Designing a minibinder for a WKF domain protein

The target is a WKF domain-containing protein from Carpediemonas membranifera, possibly a single domain of it. Its binding site is mostly helical and rich in lysine and arginine. The binder has 92 residues and three helices.

Target sequence: MPSSKQTVEKKERKERESSTSRIEKKQSFVKNSMTDESVENVKTYLKQWSLKNREKENTWKFHKRTQKRIQALMFQKDVLSKNYFDMACKYFTESKGAARDAVIADARKIIDDNERASDAKKEANKPVVRRAKKLLEDLDEFE

Starting binder: MSKEEILDKAYDELLAHGYEFASKVNELNKEERKKGNEEPTEEYKEKLKNLKREFLSKAREIAKKLREKYGLKDEADEFLDYAKDLVDIVIN

All structures and outcomes here come from computational prediction, not from an assay. Each design mutates the baseline, the best binder so far, and is compared with it.

1. Variant Y82A is predicted to be strongly affinity-lowering. In helix 3, Y82 lies against target R22 and K26 and hydrogen-bonds to their backbone. With alanine, no reliable complex emerges, suggesting that the site needs a substantial side chain here.

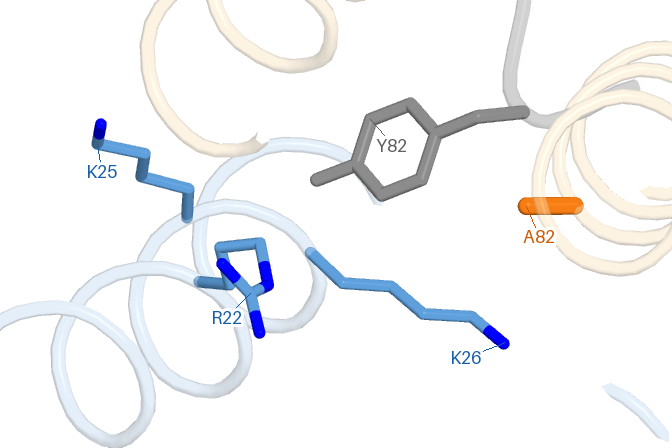
Y82A beside target R22, K25 and K26, with the old side chain gray, the new one orange and target residues blue. Only one of the repeated predictions is pictured each time, with dashes for its possible hydrogen bonds; the discussion ignores those that don't recur across predictions.

2. Within helix 1, the G18M change greatly decreases predicted affinity. G18 only grazes target F29, and the methionine variant cannot be placed with confidence. Glycine probably leaves room that a long side chain would crowd.

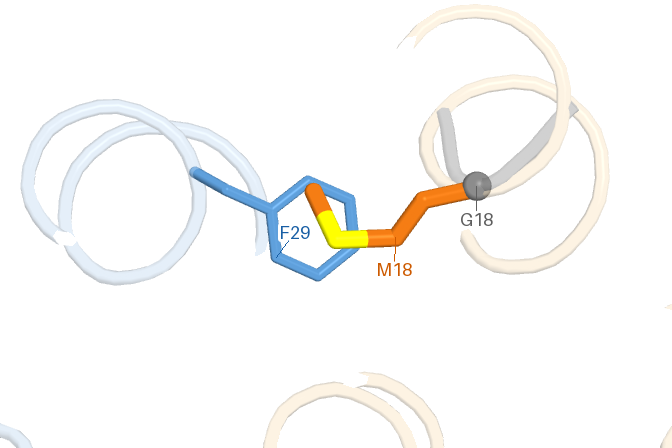
G18M near target F29, with the variant overlaid on the earlier pose.

3. When introduced together, L7M and L86M have little effect on predicted binding. In helix 1, M7 loses the leucine's contact with target R22, while in helix 3, M86 still meets target F29. A flexible hydrophobic residue seems acceptable at 86, but the baseline stays.

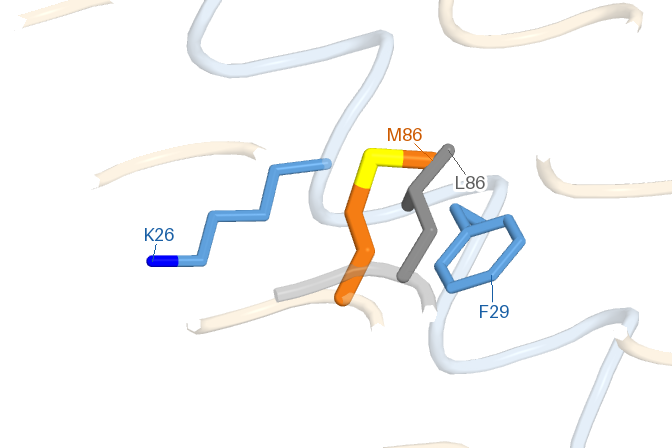
L86M beside target K26 and F29.

4. With L86E on the binder, computed affinity falls far below the baseline. Leucine rests against target F29, whereas glutamate yields no dependable pose. Burying a charge beside an aromatic ring is the likely cost.

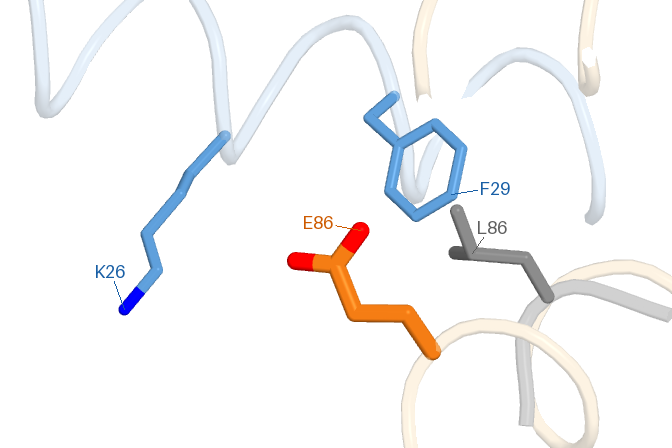
L86E beside target K26 and F29.

5. Variant D85E is predicted to be roughly affinity-preserving. Either acid in this helix 3 position forms a salt bridge with target K26, so the extra length seems tolerated. Binder L7 loses contact with target R22, and the mutation is not kept.

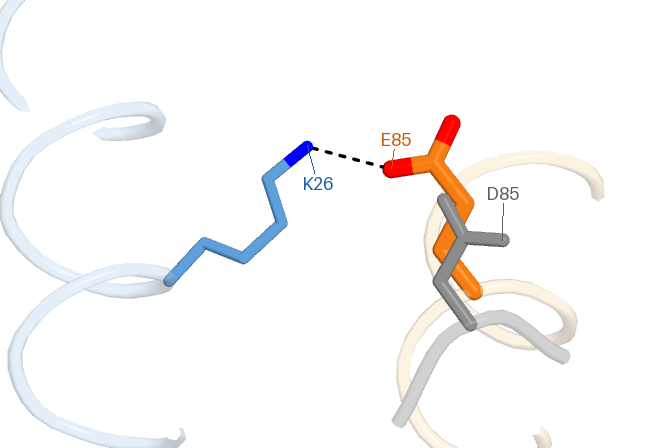
D85E beside target K26.

6. Together, the P40Y, D88F and N92A changes greatly increase predicted affinity. Loop residue 40, previously without steady contact, now touches and hydrogen-bonds to target R65. In helix 3, F88 trades a salt bridge with target K68 for packing against K68 and Q71. Terminal A92 nestles against target K68 and R69, with backbone hydrogen bonds to R65 and R69. Covering the hydrocarbon stems of these long side chains may help, though no single mutation can be credited. All three enter the baseline.

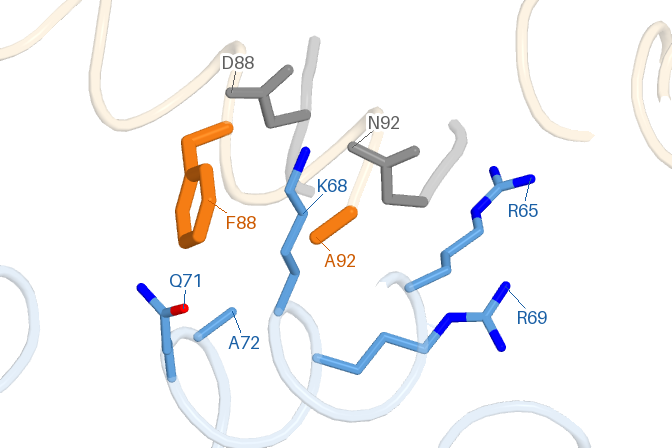
N92A and D88F among target R65, K68, R69, Q71 and A72.

7. When introduced at the start of helix 1, K3W and E4L severely impair predicted binding. W3 gains contact with target E15, and L4 meets target K14 and E15, but the salt bridge from E4 to target K121 disappears. Farther away, binder Y40 loses its hydrogen bond to target R65. The new greasy contacts apparently do not make up for these losses.

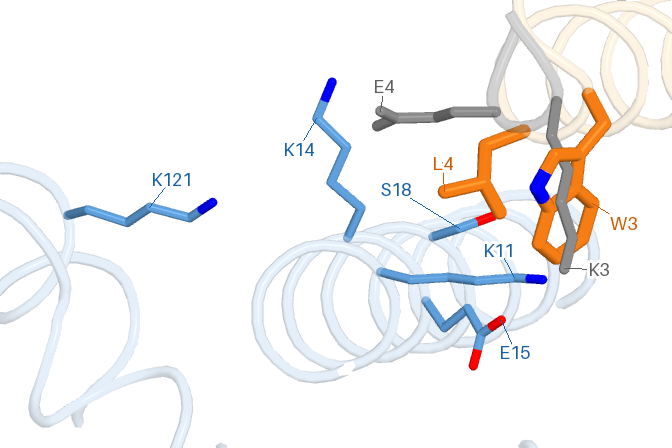
E4L and K3W near target K11, K14, E15, S18 and K121.

8. With K3Y, Y44R and E78D on the binder, computed affinity drops below the baseline. Position 3 stays out of steady contact, and position 44, in helix 2, loses a marginal touch with target R65. In helix 3, D78 gives up the glutamate's salt bridges to target R22 and R116. The cause cannot be assigned to one mutation.

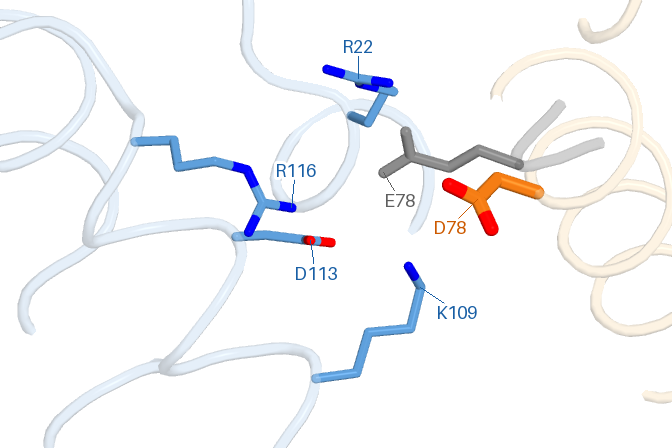
E78D near target R22, K109, D113 and R116.

9. Variant Y82F is predicted to be strongly affinity-enhancing. Removing the hydroxyl sacrifices the hydrogen bonds to the target backbone, but the ring now contacts target K25 as well as R22 and K26. Binder Y11 gains packing with target T20 and K25, and binder D8 pairs with that lysine. Read alongside Y82A, this suggests that the ring is what matters, and that it seats better without the hydroxyl. F82 joins the baseline.

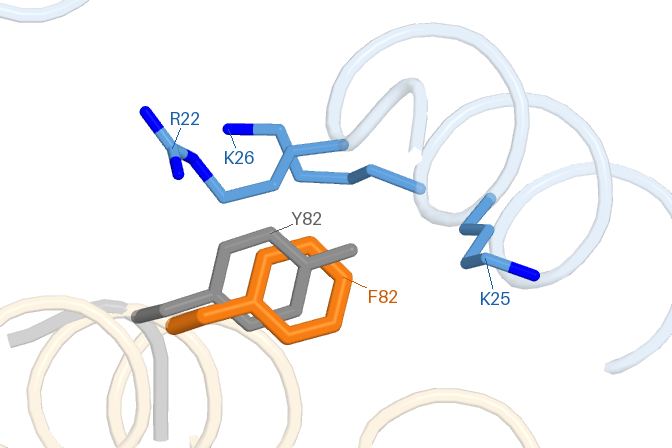
Y82F beside target R22, K25 and K26.

10. Together, the N26H, F88D and A92N changes sharply decrease predicted affinity. In helix 1, H26 gains a hydrogen bond to the backbone of target S33, and N92 still reaches target K68 and R69. D88, however, makes no steady contact where phenylalanine covered target K68, Q71 and A72. That loss is a plausible cause, although it is not isolated.

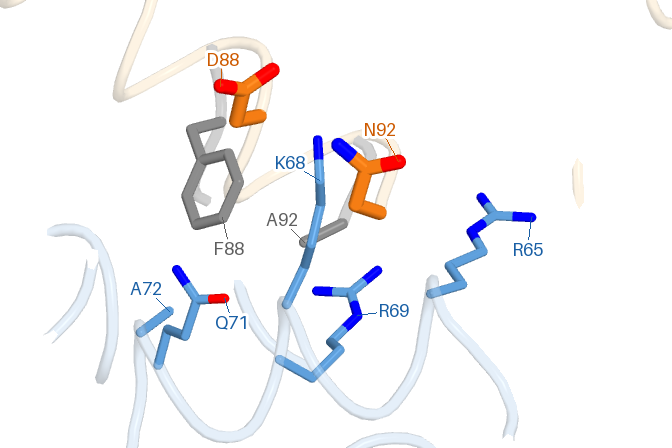
A92N and F88D among target R65, K68, R69, Q71 and A72.

11. When introduced together, Y11E and F82Y greatly impair predicted binding. In helix 1, E11 keeps target R22 but loses T20 and K25, while Y82 retains only target K26. Undoing the gain of design 9 could explain much of this, so the glutamate's own effect is uncertain.

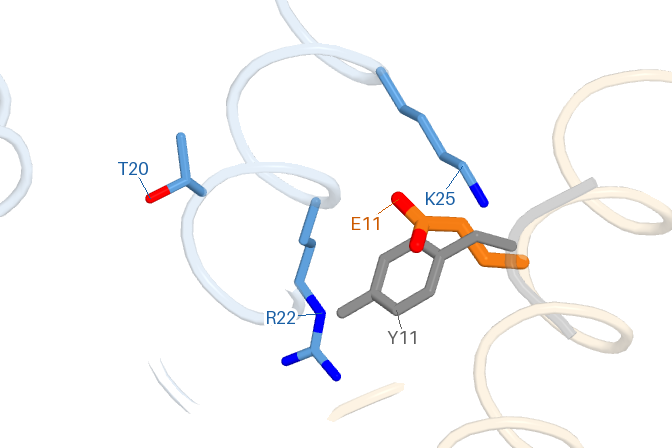
Y11E beside target T20, R22 and K25.

12. With Y19F and A92K on the binder, computed affinity is far below the baseline. In helix 1, F19 preserves the contacts with target F29 and N32. K92 forms a salt bridge with target E37 but leaves K68 and R69. The pose shifts, and binder Y40 and E78 lose bonds to target R65 and R116, respectively. The new ion pair may come at the expense of the wider fit.

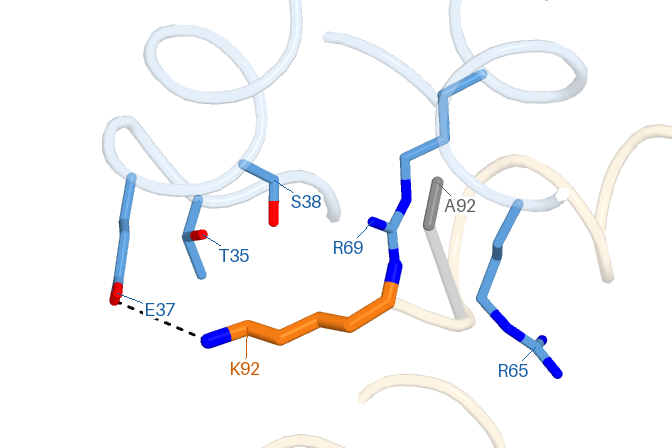
A92K near target T35, E37, S38, R65 and R69, with the old binder overlaid on the new pose.

13. The variant combining Y19E, L86I and V90I is predicted to be strongly affinity-lowering. All three positions still touch target F29, and I90 adds a backbone hydrogen bond to target R69. However, E19 loses target N32, the pose moves, and binder F82 loses target K25. The added charge or altered side-chain shapes may disturb the fit around the target's ring.

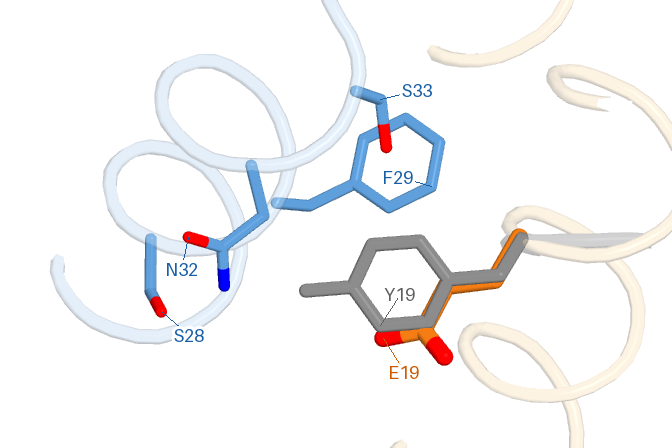
Y19E near target S28, F29, N32 and S33.

14. Within helix 3, the D85E, L86W and F88W changes greatly decrease predicted affinity. The baseline residues engage target K26 and K109, F29, and the K68 patch, respectively, but the variant has no reliable pose. Since D85E was tolerated earlier, suspicion falls on one or both bulky tryptophans.

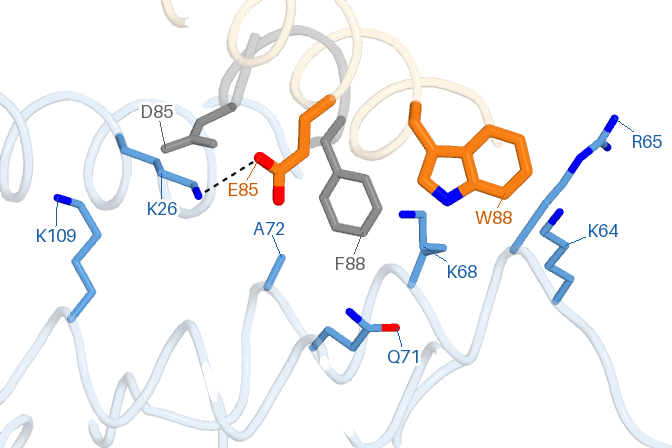
F88W and D85E near target K26, K68, Q71, A72 and K109.

15. When introduced alone, E78D has little effect on predicted binding. The salt bridges to target R22 and R116 give way to a backbone hydrogen bond with R22. These bridges therefore seem dispensable, hinting that the other mutations mattered more in design 8, though that baseline differed. E78 stays.

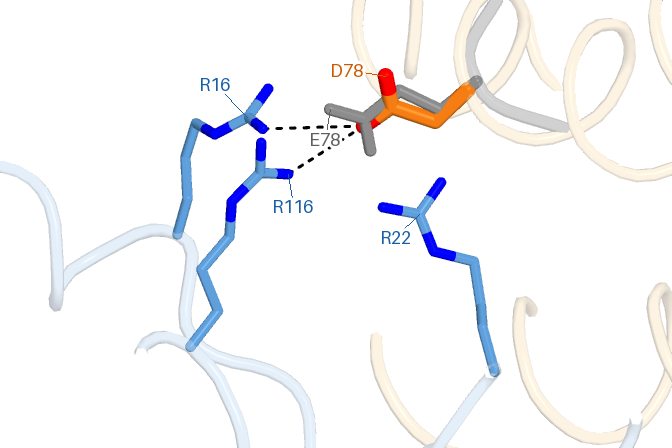
E78D near target R16, R22 and R116.

16. With I89T and I91M on the binder, computed affinity rises above the baseline. In helix 3, the smaller T89 keeps target K26 and F29 and exchanges V30 for A72. Residue 91 retains its backbone hydrogen bond to target R65. The helix end may settle more comfortably, but the contacts do not show which mutation helps. Both are carried forward.

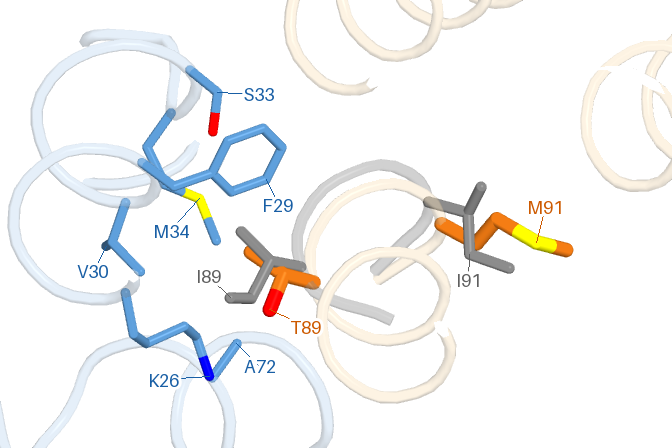
I89T and I91M near target K26, F29, V30, S33, M34 and A72.

17. Variant L86Y is predicted to be strongly affinity-lowering. Replacing the leucine against target F29 leaves no trustworthy pose. Given that methionine was tolerated and glutamate was not, the space appears to suit a nonpolar side chain of moderate size.

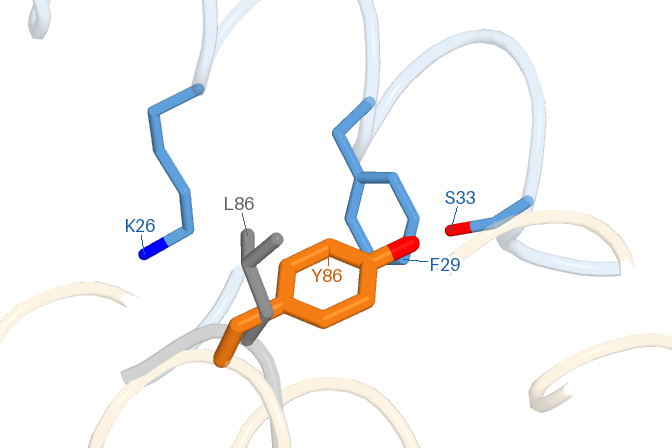
L86Y near target K26, F29 and S33, with the variant overlaid on the earlier pose.

18. At the binder's C-terminus, the A92L change greatly decreases predicted affinity. Leucine keeps the contacts with target K68 and R69 and adds a backbone hydrogen bond to R65. Yet binder F88 and T89 both lose target A72, suggesting that the larger side chain props the helix end away.

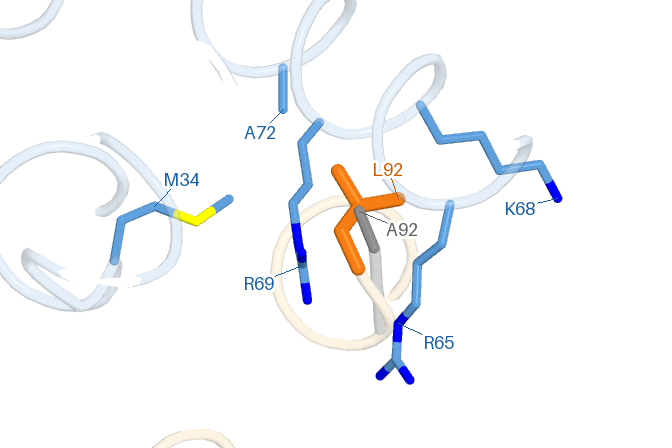
A92L near target M34, R65, K68, R69 and A72.

The best binder overall is design 16, carrying P40Y, Y82F, D88F, I89T, I91M and N92A. Its modelled interface is confident, and it is predicted to bind far better than the starting binder.

Final binder: MSKEEILDKAYDELLAHGYEFASKVNELNKEERKKGNEEYTEEYKEKLKNLKREFLSKAREIAKKLREKYGLKDEADEFLDFAKDLVFTVMA

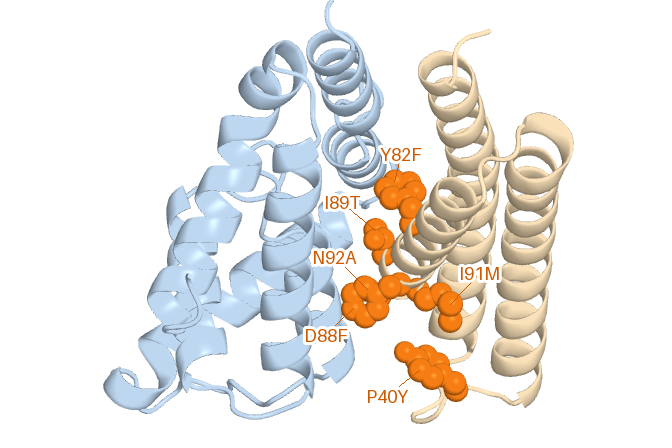
The whole final complex, with the target pale blue, the binder pale orange and side chains that differ from the start as orange spheres.

The predictions favor close packing across three neighboring patches. Target F29 is surrounded by binder L15, Y19, L86, T89 and V90. Here the models prefer a medium-sized hydrophobic residue at 86 and glycine over methionine at 18. The stems of target R22, K25 and K26 suit phenylalanine at 82, with binder Y11 alongside. Around target R65, K68, R69 and A72, the favored combination is Y40, F88 and a small alanine at 92, although only the alanine is supported by a single mutation.

Binder acids at 8, 12, 78 and 85 complement the target's positive charge, and either aspartate or glutamate appears acceptable at 78 and 85. The predictions argue against removing the ring at 82, placing a charge or large aromatic at 86, or enlarging 18 or 92. Even on this basic surface, they favor a snug fit over simply adding ion pairs or bulk.